# Mutations at the interface of an antibody Fv and a helix-turn-helix protein

The antibody Fv covers a mostly helical surface of a helix-turn-helix protein from Symmachiella, where exposed leucines lie among polar and charged side chains, next to a histidine-bearing loop. All structures and binding effects described here are computed, and none is measured.

Target sequence: MAYVEAGDIQEILDSLKIRAAELARRTHVSRSYLSHLLSGRKSNPSKLWALQVLQLCREEHLEGIAERIQQRVEPAKSEN

Starting design: VH: EVQLVESGGGLVQPGGSLRLSCAASGFTDTFVLMHWVRQAPGKGLEWVAATDPEIGFTTYADSVKGRFTISADTSKNTAYLQMNSLRAEDTAVYYCARGNPKPYLAMAYWGQGTLVTVSS VL: DIQMTQSPSSLSASVGDRVTITCRASQSYGYSLAWYQQKPGKAPKLLIYSADKLASGVPSRFSGSRSGTDFTLTISSLQPEDFATYYCQQYFNTFTFGQGTKVEIK

This is the structural model for those sequences.
Amino acid sequence: MAYVEAGDIQEILDSLKIRAAELARRTHVSRSYLSHLLSGRKSNPSKLWALQVLQLCREEHLEGIAERIQQRVEPAKSEN
Amino acid sequence: EVQLVESGGGLVQPGGSLRLSCAASGFTDTFVLMHWVRQAPGKGLEWVAATDPEIGFTTYADSVKGRFTISADTSKNTAYLQMNSLRAEDTAVYYCARGNPKPYLAMAYWGQGTLVTVSS
Amino acid sequence: DIQMTQSPSSLSASVGDRVTITCRASQSYGYSLAWYQQKPGKAPKLLIYSADKLASGVPSRFSGSRSGTDFTLTISSLQPEDFATYYCQQYFNTFTFGQGTKVEIK
Repeated sequence: MAYVEAGDIQEILDSLKIRAAELARRTHVSRSYLSHLLSGRKSNPSKLWALQVLQLCREEHLEGIAERIQQRVEPAKSEN
Repeated sequence: EVQLVESGGGLVQPGGSLRLSCAASGFTDTFVLMHWVRQAPGKGLEWVAATDPEIGFTTYADSVKGRFTISADTSKNTAYLQMNSLRAEDTAVYYCARGNPKPYLAMAYWGQGTLVTVSS
Repeated sequence: DIQMTQSPSSLSASVGDRVTITCRASQSYGYSLAWYQQKPGKAPKLLIYSADKLASGVPSRFSGSRSGTDFTLTISSLQPEDFATYYCQQYFNTFTFGQGTKVEIK
């Protein structure tokens, strides 16, 4: 299971009411990188990018998404 | 006033061990990434390891994986680098460094460095 | 890992000159790039993060930009205190520094 799934990305976009280009900029990746993750063309996002997404989710108080991502990044520490 | 202070450097023989400490003070942020970065004499910067103790994240450079362990004690605001099986090529000034909320991954704050010399 | 090729390795310039330093990434990844300044005997100092965002307390003569895999640090008017070595660093999939650029003031 990838650190961040396409469904997680879509849920973030919907919750924040932002476009994919804005999320890519806020998480410091190219628009094409994020587009490929959304389309399923890429299925293995980097762990460091997942940490930046996790940080964004906590700053924006998207706690459900944040907890799912944290559990995938470091399952032994997330403590459910 | 924010501050990072490294300690624990010194002279050690090949195959030996050292533990470095990085004491942080004056920081109020949560979810911080702490780094160790080294610089061999006359050389450039080389990242060594990072941790975010709030989420239990750790990651290592390939050159130290299996030999070095990064950890932290959040109650003491201190990060550590346990260095085992030291080699001559580990000789360097070791800096600790820290992100903040912006930037989280880049190294916004640096300590003064502590010298590790691995020599017979 | 993404490799960072930094150029030039050294340069000499006069006070007031416009100085440009570049890093090229081995593959395209986005904006996860920082620039650091290091003076002899001192720890590095963060100048730029996210390719083009100025770090707190850094003079506005420093700026960064990205074009594809090419990242540029610009000093618009070189000052005597800007004598240093400059490093780029990718932080997309690991934390890789460029080899450094030594800037000497004439």

Numbering runs sequentially along each chain. Binder residues are marked VH or VL, and all others belong to the target. Initially, VH covers Leu48, Leu51, Leu54 and their neighbors, while VL meets the His28 to Ser30 loop, Tyr33, Ser46 and Leu48. Each step is compared with the parent, the best design so far.

## 1. VH Asp52→Leu

VH Asp52, in CDR-H2, has no consistent contact with the target. Replacing it with leucine is computed to be favorable, and the variant becomes the parent. The leucine grazes Leu51, and VH Phe31 gains Leu54 and Gln55, although CDR-H2 loses contacts with Leu54 and Glu74. A nonpolar side chain probably suits this leucine-rich surface better than a carboxylate, which is costly to shield from water.

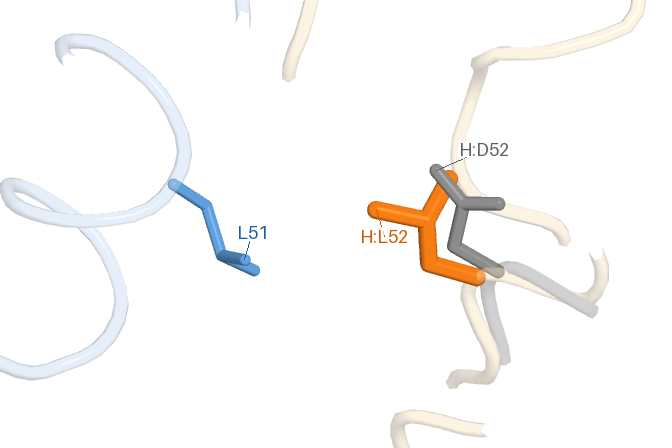
VH Asp52→Leu near Leu51, with the old side chain gray, the new one orange and the target residue blue. In every panel, a dashed line is a polar contact in that particular model; the text follows the consensus of the predictions, so the two can differ.

## 2. VH Pro101→Phe

In CDR-H3, VH Pro101 lightly contacts Gln55 and Glu59. Phenylalanine comes out level in the prediction, so the parent stays. The ring rests against Glu59, while VH Tyr104 loses Leu51 and Gln52, and the gains and losses may cancel.

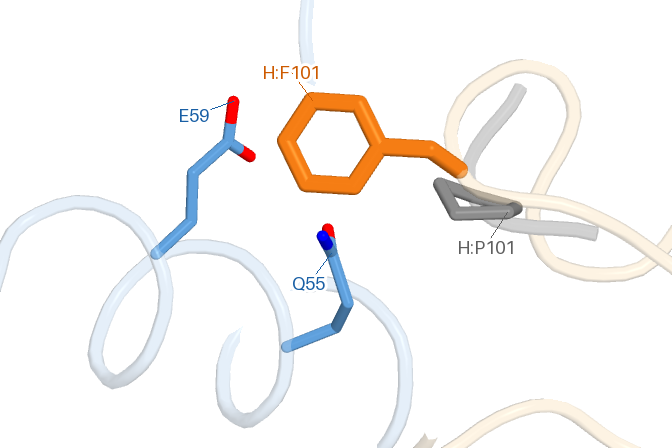
VH Pro101→Phe with target Gln55 and Glu59.

## 3. VH Ile55→Phe

VH Ile55 of CDR-H2 lies against Gln70. The phenylalanine variant underperforms in silico by a wide margin and is dropped. Its placement on the target is too uncertain to assign contacts, though the larger, rigid ring may simply not fit.

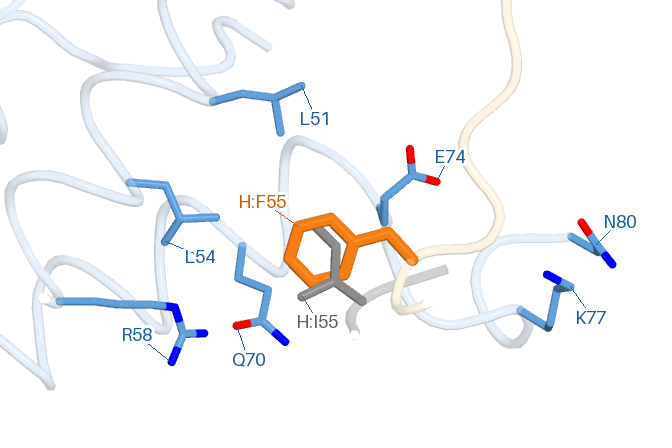
VH Ile55→Phe with target residues including Leu54, Arg58, Gln70 and Glu74.

## 4. VH Phe31→Tyr

The ring of VH Phe31, in CDR-H1, spans Leu54, Gln55 and Arg58. The calculation is indifferent to tyrosine here, and phenylalanine is retained. Tyrosine keeps only the Arg58 contact, and its hydroxyl appears to offer no net benefit.

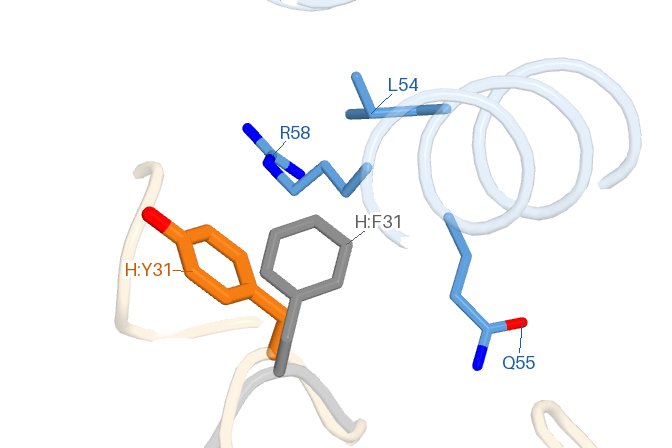
VH Phe31→Tyr with target Leu54, Gln55 and Arg58.

## 5. VL Phe95→Gly

VL Phe95, in CDR-L3, covers Leu48. With glycine, the design is expected to be a weaker binder and is set aside. The position loses its hold on the target, while VH Phe57 regains Glu74. Removing the ring likely leaves a gap beside hydrophobic Leu48 and may loosen the loop.

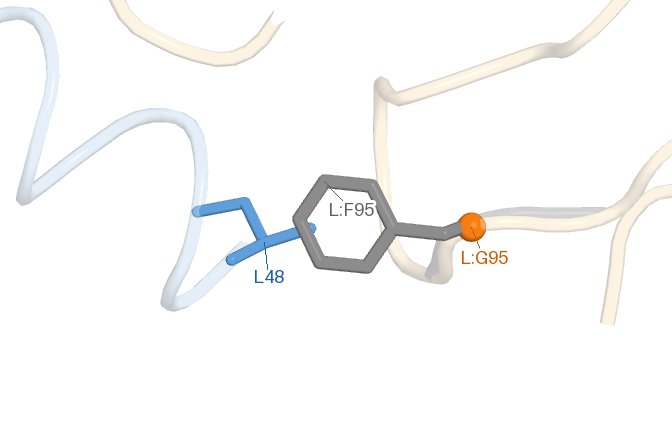
VL Phe95→Gly beside target Leu48.

## 6. VH Pro101→Val, VL Gly30→Ile and VL Phe95→Tyr

In the parent, VH Pro101 skims Gln55 and Glu59, VL Gly30 of CDR-L1 brushes His28, Val29 and Ser30, and VL Phe95 meets Leu48. The three mutations together match the parent in silico and are not kept.

The valine just reaches Glu59, the isoleucine finds no lasting partner, and the tyrosine still covers Leu48. Packing appears elsewhere on Leu51, Tyr33 and Ser30, perhaps offsetting the loss of backbone hydrogen bonds from VL Tyr31 and VL Ser32 to His28.

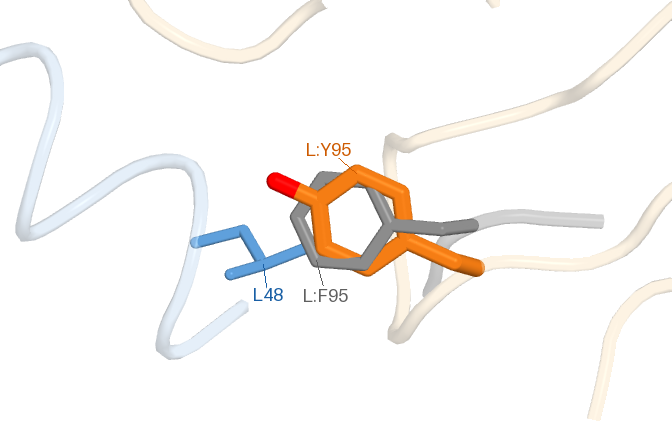
VL Phe95→Tyr beside target Leu48.

## 7. VH Pro101→Ile, VL Gly30→Pro and VL Phe92→Tyr

The lightly engaged VH Pro101 and VL Gly30 now change along with VL Phe92 of CDR-L3, which contacts Val29, Tyr33 and Ser46. The combination is computed to be neutral, leaving the parent in place.

The isoleucine grazes Glu59, the proline settles against Val29 and Tyr33, and the tyrosine adds a hydrogen bond to Tyr33. VH Tyr104 again loses Leu51 and Gln52, which may balance these gains.

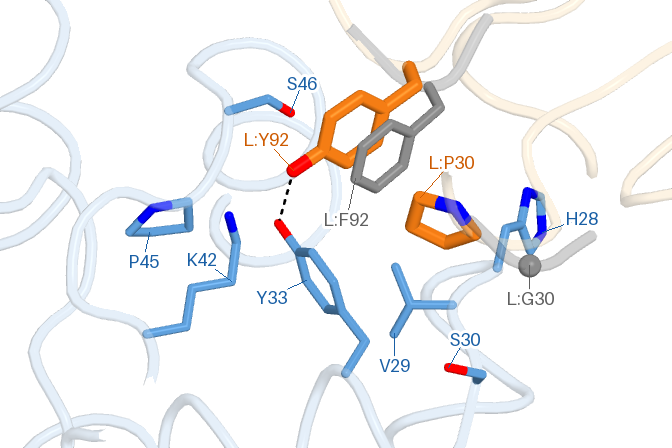
VL Phe92→Tyr and VL Gly30→Pro with target residues including Val29, Tyr33 and Ser46.

## 8. VH Gly56→Ser

VH Gly56, in CDR-H2, makes marginal contact with Glu74. Serine is neither favored nor disfavored by the calculation, and glycine remains. The contact stays marginal, suggesting room for a small side chain at this edge.

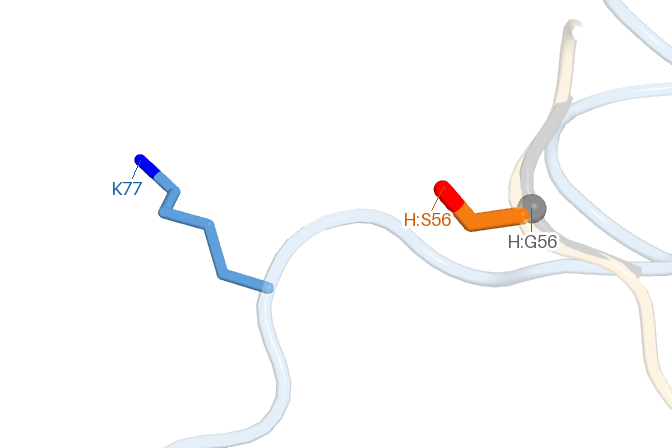
VH Gly56→Ser with target Lys77.

## 9. VH Leu105→Asp, VL Tyr31→Gln and VL Phe92→Leu

VH Leu105 of CDR-H3 lies against Leu48 and Gln52, VL Tyr31 of CDR-L1 holds His28, and VL Phe92 meets Val29, Tyr33 and Ser46. This variant comes out far behind in the prediction and is discarded. No reliable binding geometry emerges. A carboxylate beside Leu48 is a plausible cause, but this step cannot separate the three mutations.

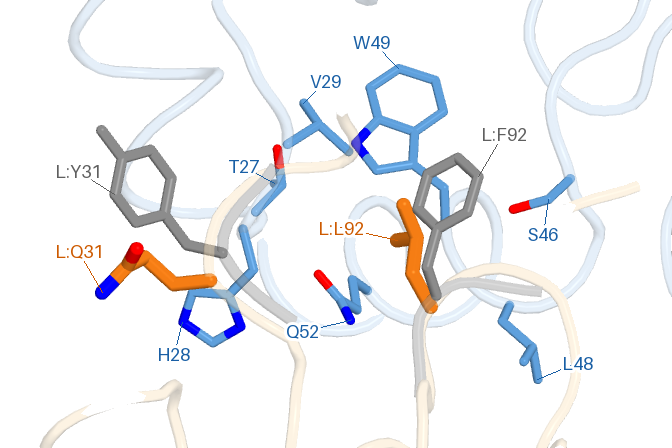
VL Phe92→Leu and VL Tyr31→Gln with target residues including His28, Val29 and Ser46.

## 10. VH Tyr104→Phe

VH Tyr104, in CDR-H3, sits against Leu51, Gln52 and Gln55. The phenylalanine variant greatly outperforms the parent in silico and replaces it. The ring keeps the same partners, the VH Pro101 backbone gains a hydrogen bond to Gln55, and VH Leu105 loses Gln52. Because only a hydroxyl is removed, that group may have been buried without a good partner, or may have kept the loop from settling.

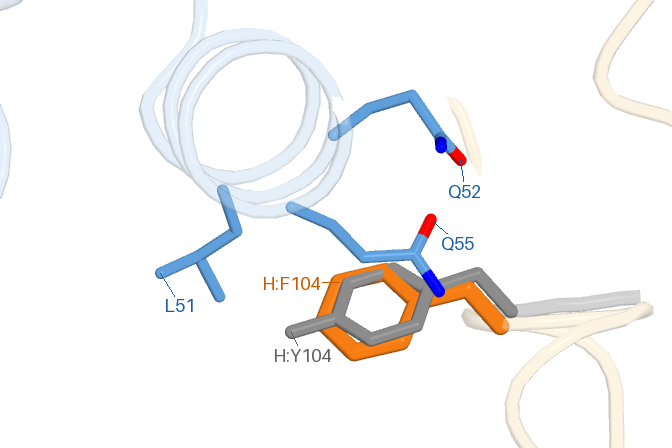
VH Tyr104→Phe with target Leu51, Gln52 and Gln55.

## 11. VH Asp29→Ser, VL Tyr29→Val and VL Phe92→Leu

VH Asp29 of CDR-H1 has no stable target contact, VL Tyr29 of CDR-L1 pairs backbones with Ser30, and VL Phe92 contacts Val29, Tyr33 and Ser46. The set comes out ahead in the prediction, and all three mutations are carried forward.

The serine remains unengaged, the valine brushes His28, and the leucine keeps Tyr33 and a backbone hydrogen bond to Ser46. VL Tyr31 and the VL Ser50 backbone gain Arg25, VL Ser50 loses its hydrogen bond to His28, and VH Leu52 closes on Leu51. Smaller side chains may let VL reseat, although no single mutation can be credited.

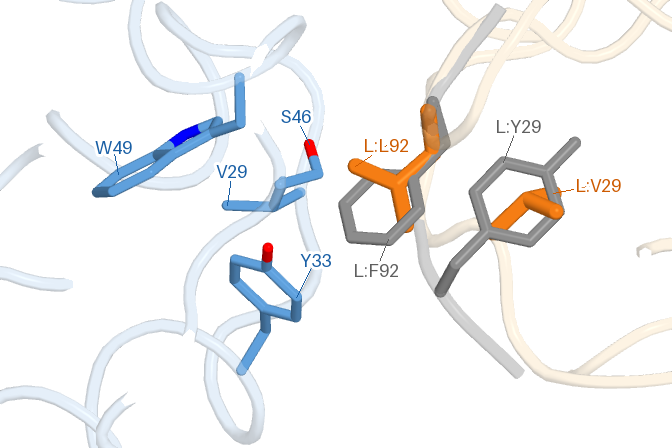
VL Phe92→Leu and VL Tyr29→Val with target Val29, Tyr33, Ser46 and Trp49.

## 12. VL Gly30→Lys

VL Gly30 still lies in light contact with His28, Val29 and Ser30. Lysine is strongly disfavored by the calculation and is not adopted. It presses against Val29 and Tyr33, VL Tyr31 shifts from Arg25 toward Val29 and Ser30, and VL Ser50 loses its hydrogen bonds to Arg25. Isoleucine and proline are tolerated in earlier combinations, so lysine's charge or length is a likelier cause than the loss of glycine itself.

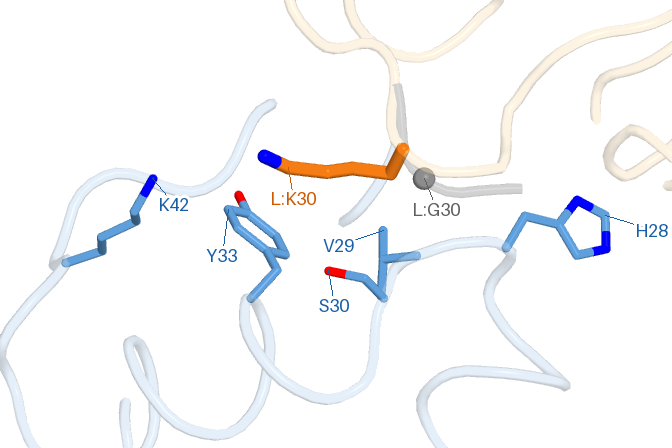
VL Gly30→Lys with target His28, Val29, Ser30, Tyr33 and Lys42.

## 13. VH Ile55→Thr, VH Gly56→Ser and VL Tyr91→Asp

VH Ile55 contacts Gln70, VH Gly56 skims Glu74 and Lys77, and VL Tyr91 of CDR-L3 both rests on and hydrogen-bonds to His28. The variant is expected to be a much weaker binder, so the parent stands.

The threonine meets Glu74, the serine hydrogen-bonds to it, and the aspartate leaves His28, only grazing Leu48. The salt bridge from VH Glu54 to Arg58 and the VH Pro101 bond to Gln55 also disappear. Since the serine alone is neutral in step 8, suspicion falls on one or both of the other mutations.

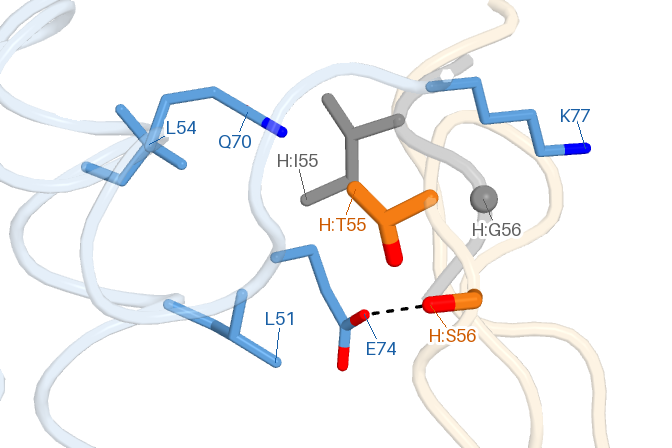
VH Ile55→Thr and VH Gly56→Ser with target residues including Gln70, Glu74 and Lys77.

## 14. VL Tyr31→Gln

VL Tyr31 lies against Arg25 and His28 and shares a backbone hydrogen bond with the latter. Glutamine is computed to be unfavorable, and tyrosine stays. The His28 contacts survive, but Arg25 loses the ring, its hydrogen bonds with VL Ser50 and its salt bridge with VL Asp52. A flexible amide probably covers this surface less well than a broad aromatic ring.

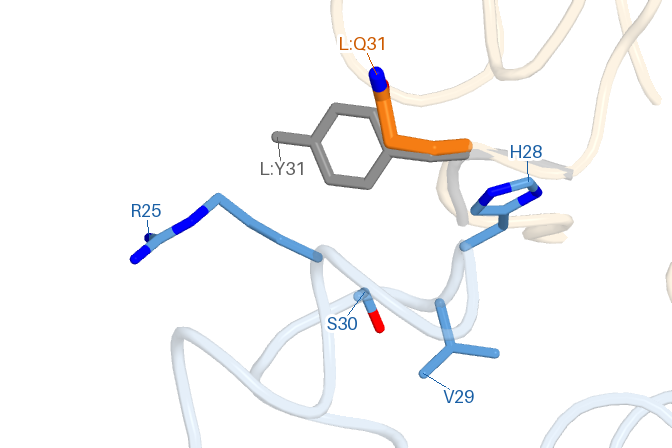
VL Tyr31→Gln with target Arg25, His28, Val29 and Ser30.

## 15. VH Gly56→Ser, VL Asp52→Leu and VL Thr94→Ser

VH Gly56 borders Glu74 and Lys77, VL Asp52 of CDR-L2 forms the salt bridge with Arg25, and VL Thr94 of CDR-L3 brushes Leu48. The prediction puts this variant level with the parent, which is kept.

The serines lightly contact Glu74 and Leu48, respectively, and the leucine is unengaged. VL Ser50 releases Arg25, and VL Tyr31 trades it for Ser30. The Arg25 contacts thus seem replaceable, and their loss alone probably does not explain steps 12 and 14.

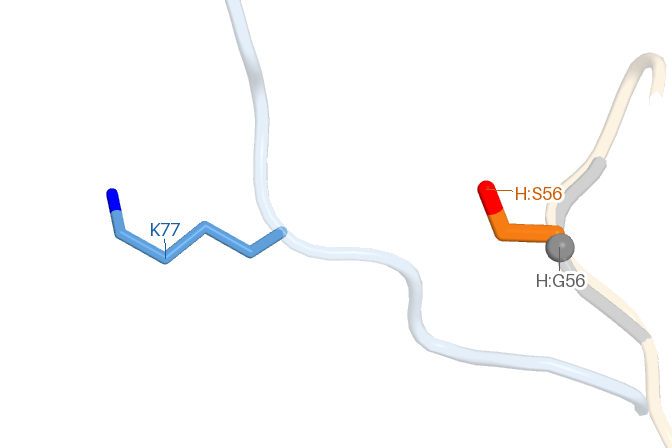
VH Gly56→Ser beside target Lys77.

## The final design and what the target favors

The best design is that of step 11, which is predicted to be a much stronger binder than the start and has a confidently modelled interface. It carries VH Asp29→Ser, VH Asp52→Leu, VH Tyr104→Phe, VL Tyr29→Val and VL Phe92→Leu.

Final design: VH: EVQLVESGGGLVQPGGSLRLSCAASGFTSTFVLMHWVRQAPGKGLEWVAATLPEIGFTTYADSVKGRFTISADTSKNTAYLQMNSLRAEDTAVYYCARGNPKPFLAMAYWGQGTLVTVSS VL: DIQMTQSPSSLSASVGDRVTITCRASQSVGYSLAWYQQKPGKAPKLLIYSADKLASGVPSRFSGSRSGTDFTLTISSLQPEDFATYYCQQYLNTFTFGQGTKVEIK

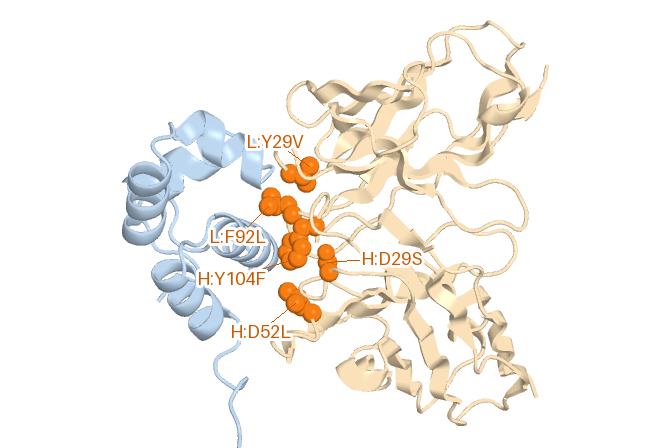
The final complex, with the target pale blue, the binder pale orange and side chains that differ from the start as orange spheres.

The predictions favor nonpolar cover for the target's leucine-rich helix. The clearest evidence is around Leu51, where VH 104 prefers phenylalanine to tyrosine and VH 52 prefers leucine to aspartate. Leu48 is best served by a ring at VL 95, alongside VH Leu105, while VH Phe31 spans Leu54, Gln55 and Arg58. Isoleucine at VH 55 suits Gln70.

At the His28 loop, the favored design keeps an aromatic side chain at VL 31, tyrosine at VL 91 and backbone hydrogen bonds from CDR-L1. Leucine at VL 92 appears sufficient against Tyr33, and the substitutions tried at VH 56 and VH 101 show no benefit.

The calculations argue against phenylalanine at VH 55, lysine at VL 30, glutamine at VL 31 and glycine at VL 95. Aspartate at VH 105 or VL 91 is also suspect, although each is tested only in combination.